The surface this binder covers is a patch of helices and neighbouring loops, with hydrophobic side chains at its centre and polar ones around its rim. It belongs to a carrier domain-containing protein from Lentisphaerota, and the binder is a helical miniprotein of 87 residues.

Target sequence: MENPTADQVKAWLLEEISAITGTDAKLIDPSHSLSQNGISSMGFVELLIGISREFKIELLNSELSASDVASIDAFAAKIARTGS

Starting binder: SEEEEEEIRELIRAFGERYRKMSPEERKKAKKLFKLIKRLAKSLLQEPDLDPDERIMWRELKEFAEEMLKALDKIDEEDEGEEEEEQ

In silico complex, binder last:
């Protein structure tokens, strides 16, 4: 997917996190961090690999900051902004 | 823990096998991903207010990315050595 909106990225992230953690996507709190939603370090690696394949964000190399991953919402916004 | 270490080694081994089959361009992209993970983890670990559980997660990610990059670099060195040897 190219040039996704933040809402499209967020929807994708919630489904992927649900698959990784086994948690119903409706129970995942997008205002919380990945760790707070149950993503382990290895789960995060799986998530990033999936993002790279789905959104072609290989150019997101050195521009990702702590605030960008403070919540699923912030992460989705960053991915969408970078993909444009 | 021993279970986590084993999972990490297995993940690195499995990705290394996939990496061996990648083109040079794909290998470059794969390394960029793990360099991103390493840089992000280093940035987060410098935050003074980081929750203890979050700190453990990001420390593990940093170590994983470092070990992964070492493994991928070794594969690249092996391929370079083969090319030089055959030429």
């Amino acid at each position: 997917m190219e040039n996704p909106t933040a809402d499209q990225v967020k929807a994708w992230l919630l489904e992927e996190i649900s698959a990784i953690t086994g948690t119903d996507a409706k129970l995942i709190d997008p205002s919380h961090s990945l760790s707070q939603n149950g993503i382990s370090s290895m789960g995060f690696v799986e998530l990033l690999i999936g993002i790279s394949r789905e959104f072609k964000i290989e150019l997101l190399n050195s521009e990702l900051s702590a605030s960008d991953v403070a919540s699923i919402d912030a992460f989705a916004a960053k991915i969408a902004r970078t993909g444009s | 823990s021993e279970e986590e270490e084993e999972e990490i080694r297995e993940l690195i081994r499995a990705f290394g096998e996939r990496y061996r089959k990648m083109s040079p361009e794909e290998r470059k992209k794969a390394k960029k991903l793990f360099k991103l993970i390493k840089r992000l983890a280093k940035s987060l670990l410098q935050e003074p207010d980081l929750d203890p559980d979050e700190r453990i997660m990001w420390r593990e990610l940093k170590e994983f990315a470092e070990e992964m990059l070492k493994a991928l670099d070794k594969i690249d060195e092996e391929d370079e050595g083969e090319e030089e040897e055959e030429q």

All structures and outcomes here are computed predictions of binding, not measurements. Every change is made in the binder, and each variant is built on the best design so far and compared with it.

Problem. Take F15L, R18K and M57Y. F15 has no steady contact, R18 sits near the like charge of target R53, and M57 rests on target S35 and S41. Might this variant be expected to bind more poorly?

Solution. No, it should bind better, and all three changes are kept. Y57 adds target S40 and a backbone hydrogen bond to S41, K18 has no steady contact, and L15 grazes target I49. Broader coverage and less repulsion may both help.

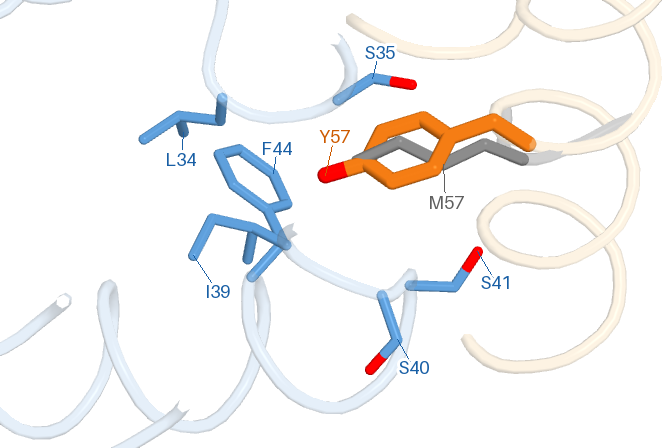
M57Y near target S35, S40 and S41, with the old side chain gray, the new one orange and target residues blue. The close-ups each come from a single predicted structure, whose polar contacts are dashed; some don't hold up in repeat predictions, and the text doesn't count them.

Problem. Consider K32M, L40W and W58V. K32 touches target L60 and hydrogen bonds to N61, L40 meets target F44, L64, S65 and V69, and W58 covers target F44 and V69. Does the variant bind less well in the model?

Solution. Yes, predicted binding falls. M32 loses the hydrogen bond, V58 has no steady contact, and W40 reaches target L48 but leaves S65 and V69. Extra bulk at 40 apparently cannot repay these losses.

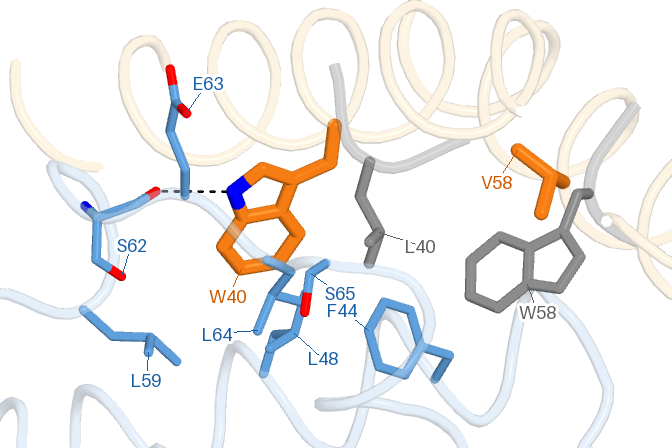
L40W and W58V with target F44, L48 and L64.

Problem. Now try Y57D and F64M. Y57 spans target S35, S40 and S41, while F64 lies against target M42 and V45. Would the predictions prefer this variant?

Solution. No, the best design so far is expected to bind better. D57 retains only target S41, including the backbone hydrogen bond, and M64 only target V45. Giving up both rings probably leaves too little surface covered.

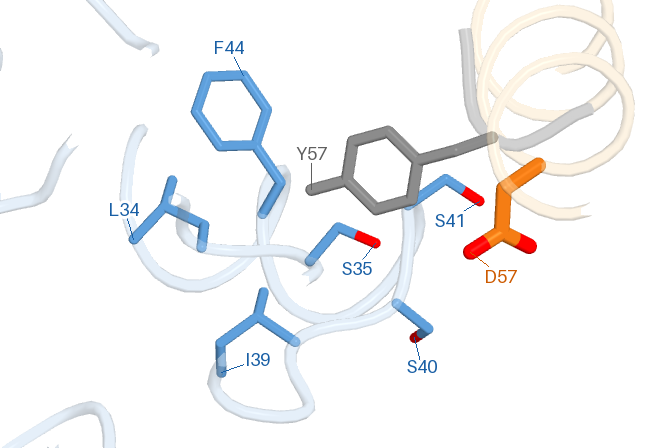
Y57D with target S35, S40 and S41.

Problem. L33A and E54A shorten two side chains. L33 touches target L48 and L60, and E54 hydrogen bonds to target S35. Will the modelled grip be looser?

Solution. Yes, much looser. The model finds no reliable placement for the binder, so there are no new contacts to read. Removing contacts from two helices at once may be the cause.

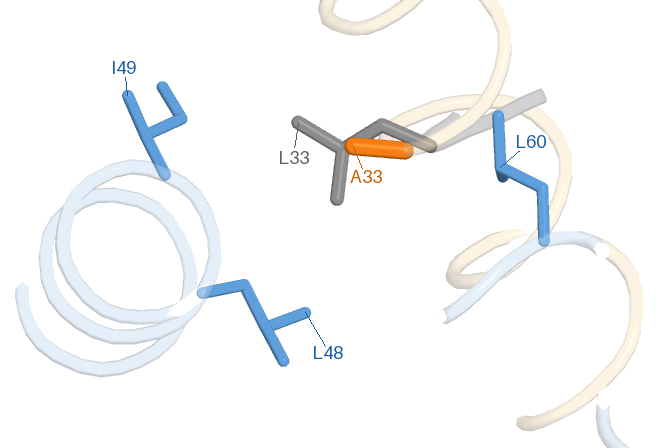
L33A with target L48, I49 and L60.

Problem. L44I and W58L keep both positions hydrophobic. L44 meets target A66, and W58 meets target F44 and V69. Might we expect poorer binding?

Solution. Yes, far poorer binding is expected, and the complex has no dependable arrangement. Shape may matter here: leucine is much smaller than tryptophan, and isoleucine branches closer to the backbone than leucine.

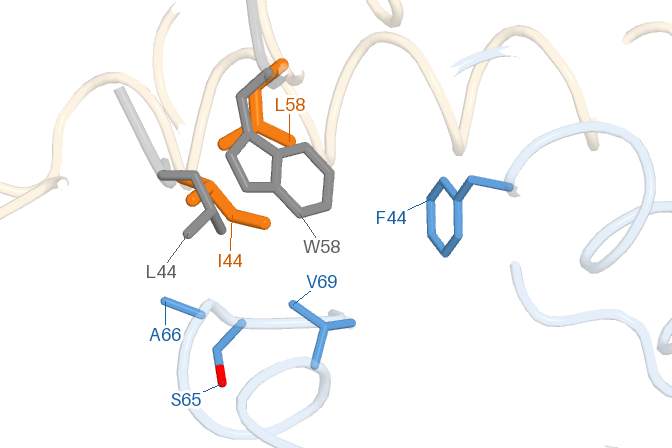
L44I and W58L with target F44, A66 and V69.

Problem. L15F restores the starting residue where L15 brushes target I49, and L44Y replaces the leucine against target A66. Does this variant bind less well, as computed?

Solution. Yes, it is predicted to bind less well. F15 meets target I49, while Y44 touches target A66 and V69 and hydrogen bonds to the A66 backbone. However, binder Y57 and E60 lose their hydrogen bonds to target S41, suggesting that the larger rings shift the binder.

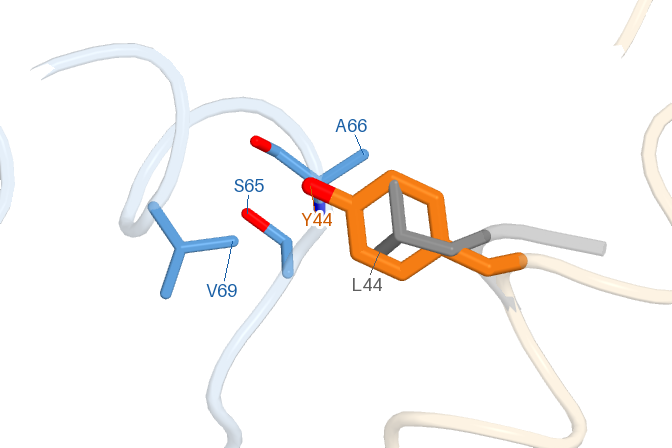
L44Y with target S65, A66 and V69.

Problem. Pair L33A with L61N. L33 lies on target L48 and L60, and L61 on target S41 and F44. Would this variant be favored for engaging the target?

Solution. No, the best design so far has the stronger predicted binding. A33 touches target V45 and L48, and N61 of the binder hydrogen bonds to target S41 but leaves F44. A polar bond may be poor payment for uncovering an aromatic ring.

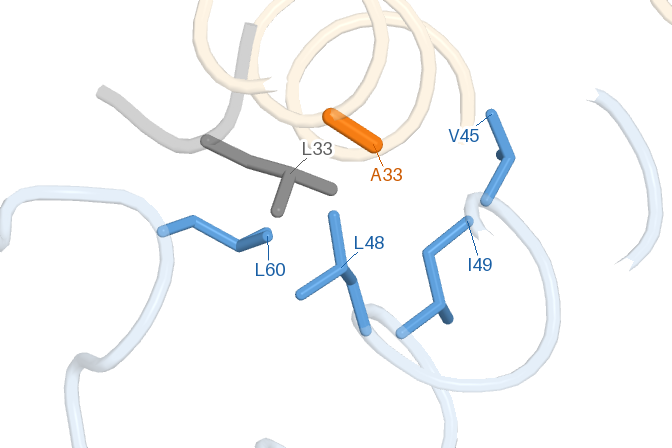
L33A with target V45, L48 and L60.

Problem. K29E reverses a charge that forms a salt bridge with target E58. With it, Y57F removes the hydroxyl from the ring over target S35, S40 and S41. Will the target be held less tightly in the model?

Solution. No, tighter binding is predicted, and both changes carry forward. F57 keeps those contacts and the backbone hydrogen bond, and adds target F44, while E29 only skims target L60. The added aromatic contact may explain the gain, and the salt bridge appears dispensable.

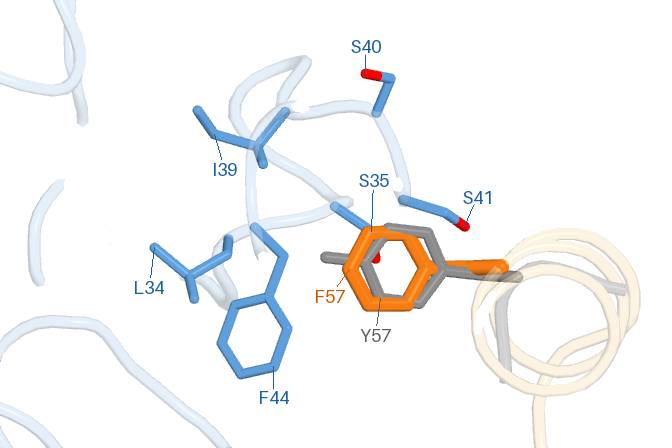
Y57F with target S35, S40, S41 and F44.

Problem. Take E29L and L44Y. E29 is in slight contact with target L60, and L44 rests on target A66. Might binding be expected to weaken?

Solution. Yes, it should weaken. L29 reaches target I57, and Y44 again meets target A66 and V69 with a hydrogen bond to the A66 backbone. These added contacts do not explain the decline, though tyrosine at 44 has now accompanied it twice.

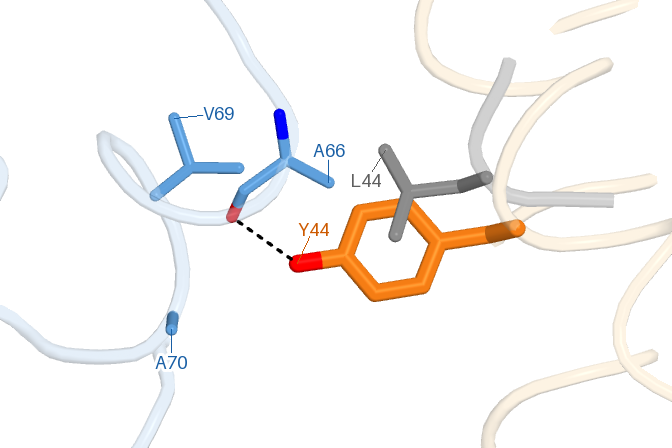
L44Y with target A66, V69 and A70.

Problem. Consider F34I and F64Y. F34 has no steady target contact, and F64 sits against target V45. Does the model have this variant binding less well?

Solution. Yes, much less well. I34 still has no steady contact, and Y64 moves from target V45 to S41 and M42. Binder I8 loses target M42, and binder E60 loses its hydrogen bond to target S41. The hydroxyl may displace the ring, or F34 may support the binder's fold.

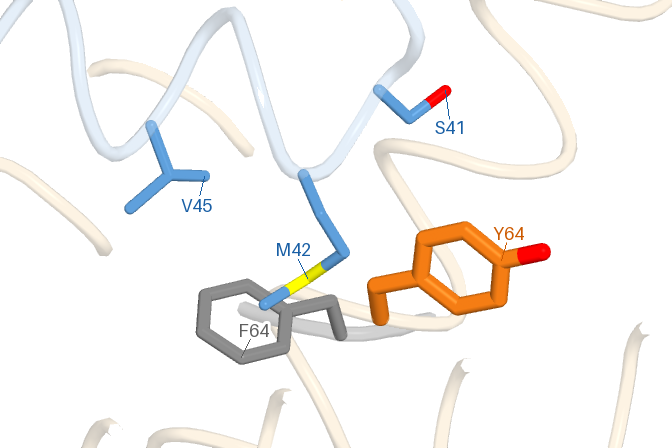
F64Y with target S41, M42 and V45.

Problem. I37T and E54M trade polarity in opposite directions. I37 touches target L48, and E54 hydrogen bonds to target S33. Would this variant be preferred?

Solution. No, the best design so far should bind better. T37 only grazes target V45, L48 and L60, and M54 only grazes target S33, S35 and V69. Binder L33, L36 and L40 each lose a hydrophobic contact, so looser packing along the second helix is a plausible reason.

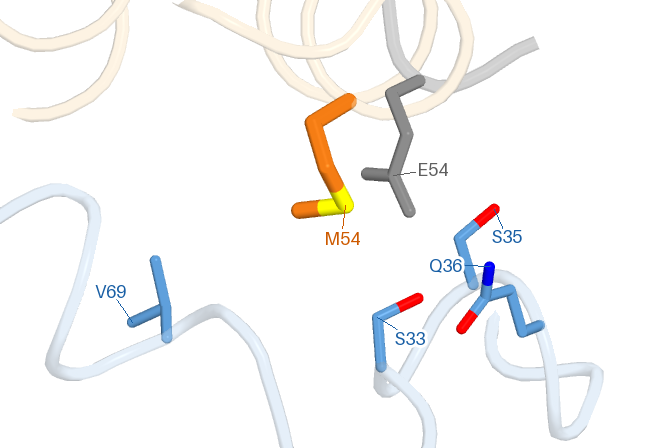
E54M with target S33, S35 and V69.

Problem. Combine K32E, I37T and E60A. K32 hydrogen bonds to target N61, I37 meets target L48, and E60 hydrogen bonds to target S41. Will predicted binding be less tight?

Solution. Yes, less tight. T37 holds on to target L48, but E32 has no steady contact and A60 scarcely reaches target S41. The lost hydrogen bonds may contribute, as may a polar threonine against leucine.

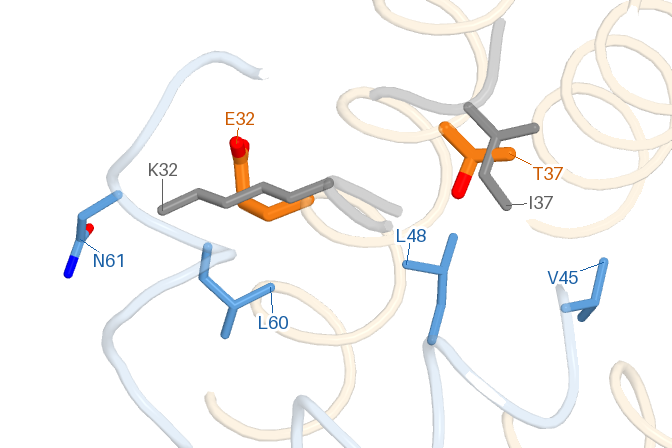
K32E and I37T with target L48, L60 and N61.

Problem. Now take L33A, L40I and E60N. L33 covers target L48, I49 and L60, L40 covers target F44, L64 and V69, and E60 hydrogen bonds to target S41. Might this variant be expected to bind more poorly?

Solution. Yes, far more poorly, with no trustworthy binding position predicted. Disturbing two central side chains and a hydrogen bond together may be too much, but no one change can be singled out.

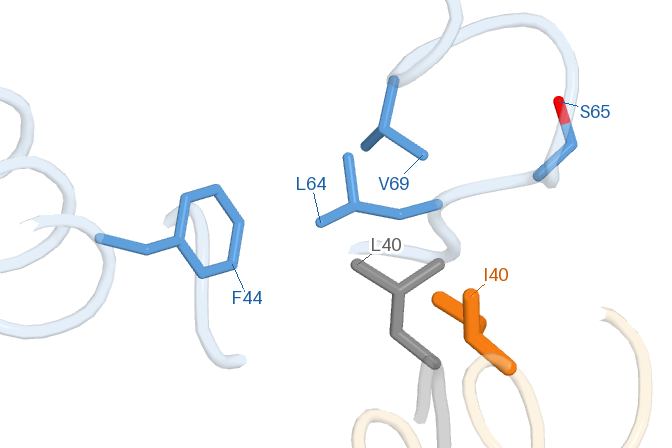
L40I with target F44, L64 and V69.

Problem. E54S and F57P both alter the third helix. E54 hydrogen bonds to target S33, and F57 spreads over target S35, S40, S41 and F44. Does the variant bind less well in the prediction?

Solution. Yes, by a wide margin. S54 hardly meets target S35, P57 hardly meets target S41, and binder L61 loses that serine too. Proline removes the ring's broad contact and probably distorts the helix.

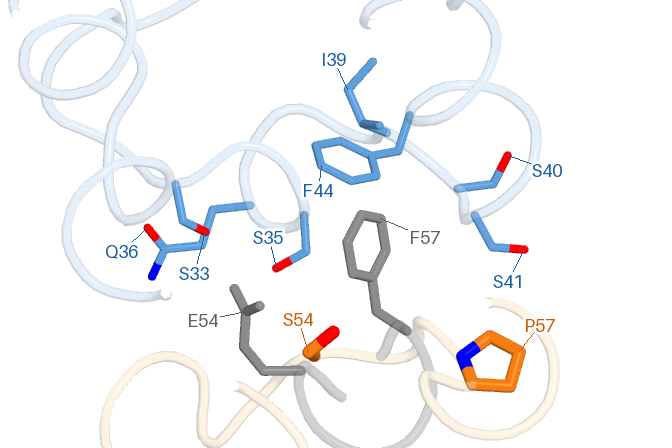
F57P and E54S with target S33, S35, S41 and F44.

Problem. Try K32D with F64Y. K32 touches and hydrogen bonds to target N61, and F64 rests on target V45. Would the model favor this variant?

Solution. No, the best design so far is predicted to bind better. Y64 stays on target V45 this time, while D32 only brushes target L60 and N61. A short acid cannot stand in for lysine's hydrogen bond donor, and the added hydroxyl may suit valine poorly.

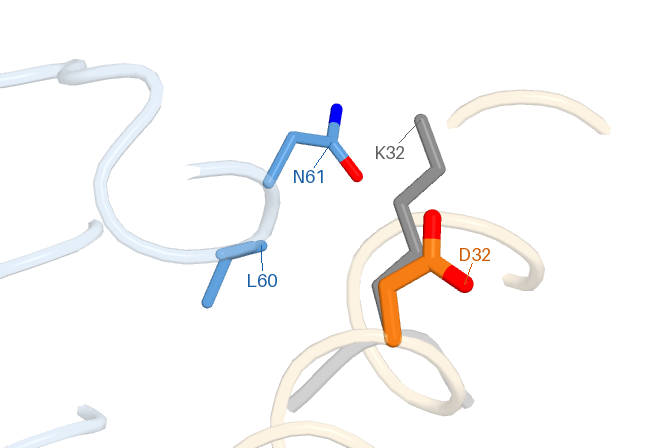
K32D with target L60 and N61.

Problem. Consider L33V, W58Y and E60L. L33 meets target L48, I49 and L60, W58 meets target F44 and V69, and E60 hydrogen bonds to target S41. Will the computed binding be less tight?

Solution. Yes, far less tight, and the model cannot place the binder with confidence. Smaller side chains at 33 and 58 may leave gaps, while leucine at 60 has no side-chain hydrogen bond to offer.

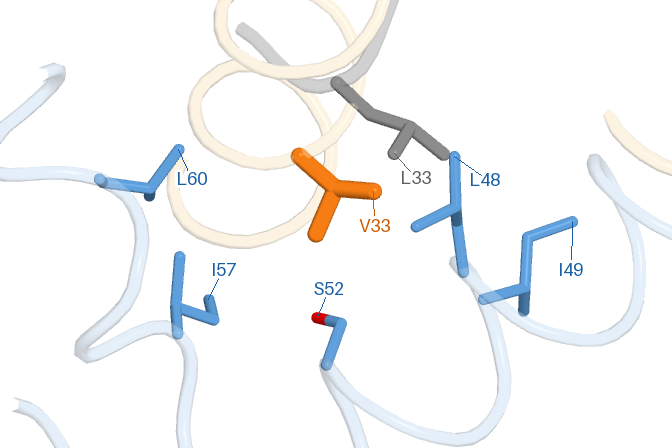
L33V with target L48, I49 and L60.

Problem. L33Q and I37M sit a helical turn apart. L33 touches target L48, I49 and L60, and I37 touches target L48. Might we expect this variant to bind more poorly?

Solution. No, it should bind far better, and both changes are kept. Q33 hydrogen bonds to target N61, M37 meets target V45 and L60, and binder L36 gains target N61, although some hydrophobic contacts disappear elsewhere. Flexible methionine seems to take over the packing against target L60 while glutamine serves the polar rim. Neither change is tested alone.

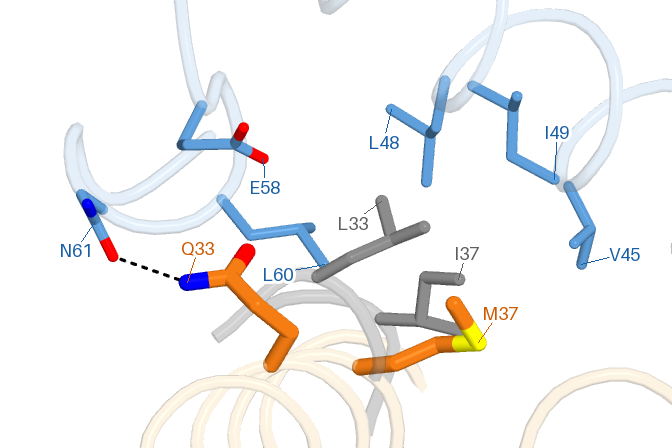
L33Q and I37M with target V45, L60 and N61.

Problem. Take K32R, S43N and E54A. K32 now just grazes target N61, S43 has no steady contact, and E54 hydrogen bonds to target S33 and S35. Does this variant bind less well in the model?

Solution. No, it is predicted to bind about as well, and the changes are not kept. R32 hydrogen bonds to target N61, which binder L36 leaves, and N43 and A54 have no steady contact. The new bond may offset those lost, or the bonds from E54 may matter little.

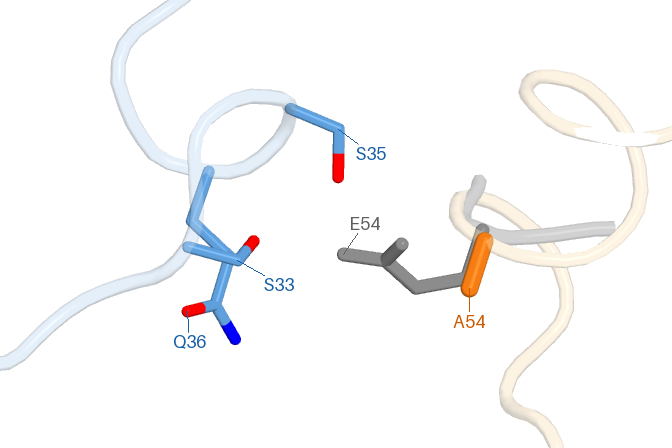
E54A with target S33, S35 and Q36.

The best design overall carries F15L, R18K, K29E, L33Q, I37M and M57F. It is predicted to bind far better than the start, with a confidently modelled interface.

Final binder: SEEEEEEIRELIRALGEKYRKMSPEERKEAKKQFKLMKRLAKSLLQEPDLDPDERIFWRELKEFAEEMLKALDKIDEEDEGEEEEEQ

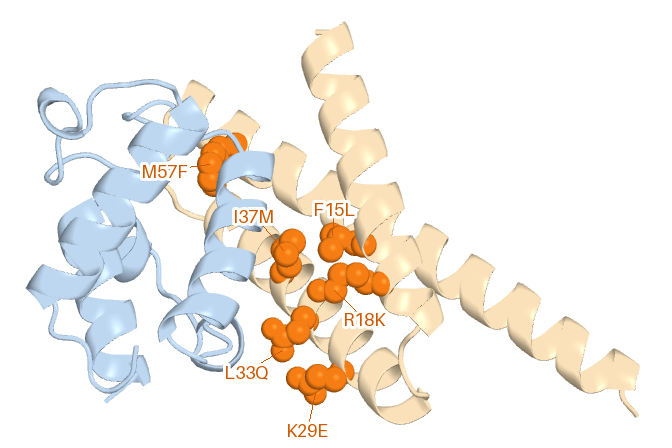
The final complex, with the target pale blue, the binder pale orange and side chains that differ from the start as orange spheres.

What does this target want? The predictions favor hydrophobic cover of its centre. Binder F57 spans target S35, I39, S40, S41 and F44, with a backbone hydrogen bond to S41. Binder L40 and L61 also meet target F44, binder L44 and W58 cover target V69, and binder F64 lies on target M42 and V45, helped by I8 and L11 of the first helix. At the rim they favor binder Q33 bonding to target N61, paired with binder M37 against target V45 and L60. Binder E54 and the starting salt bridge from K29 look negotiable.

The predictions disfavor aspartate or proline at binder position 57, smaller residues at 58, tyrosine at 44 or 64, alanine or valine at 33, threonine at 37 and acids at 32. Variants replacing binder L40, E60 or L61 also fare worse. Because changes always come in groups, each of these preferences is an inference.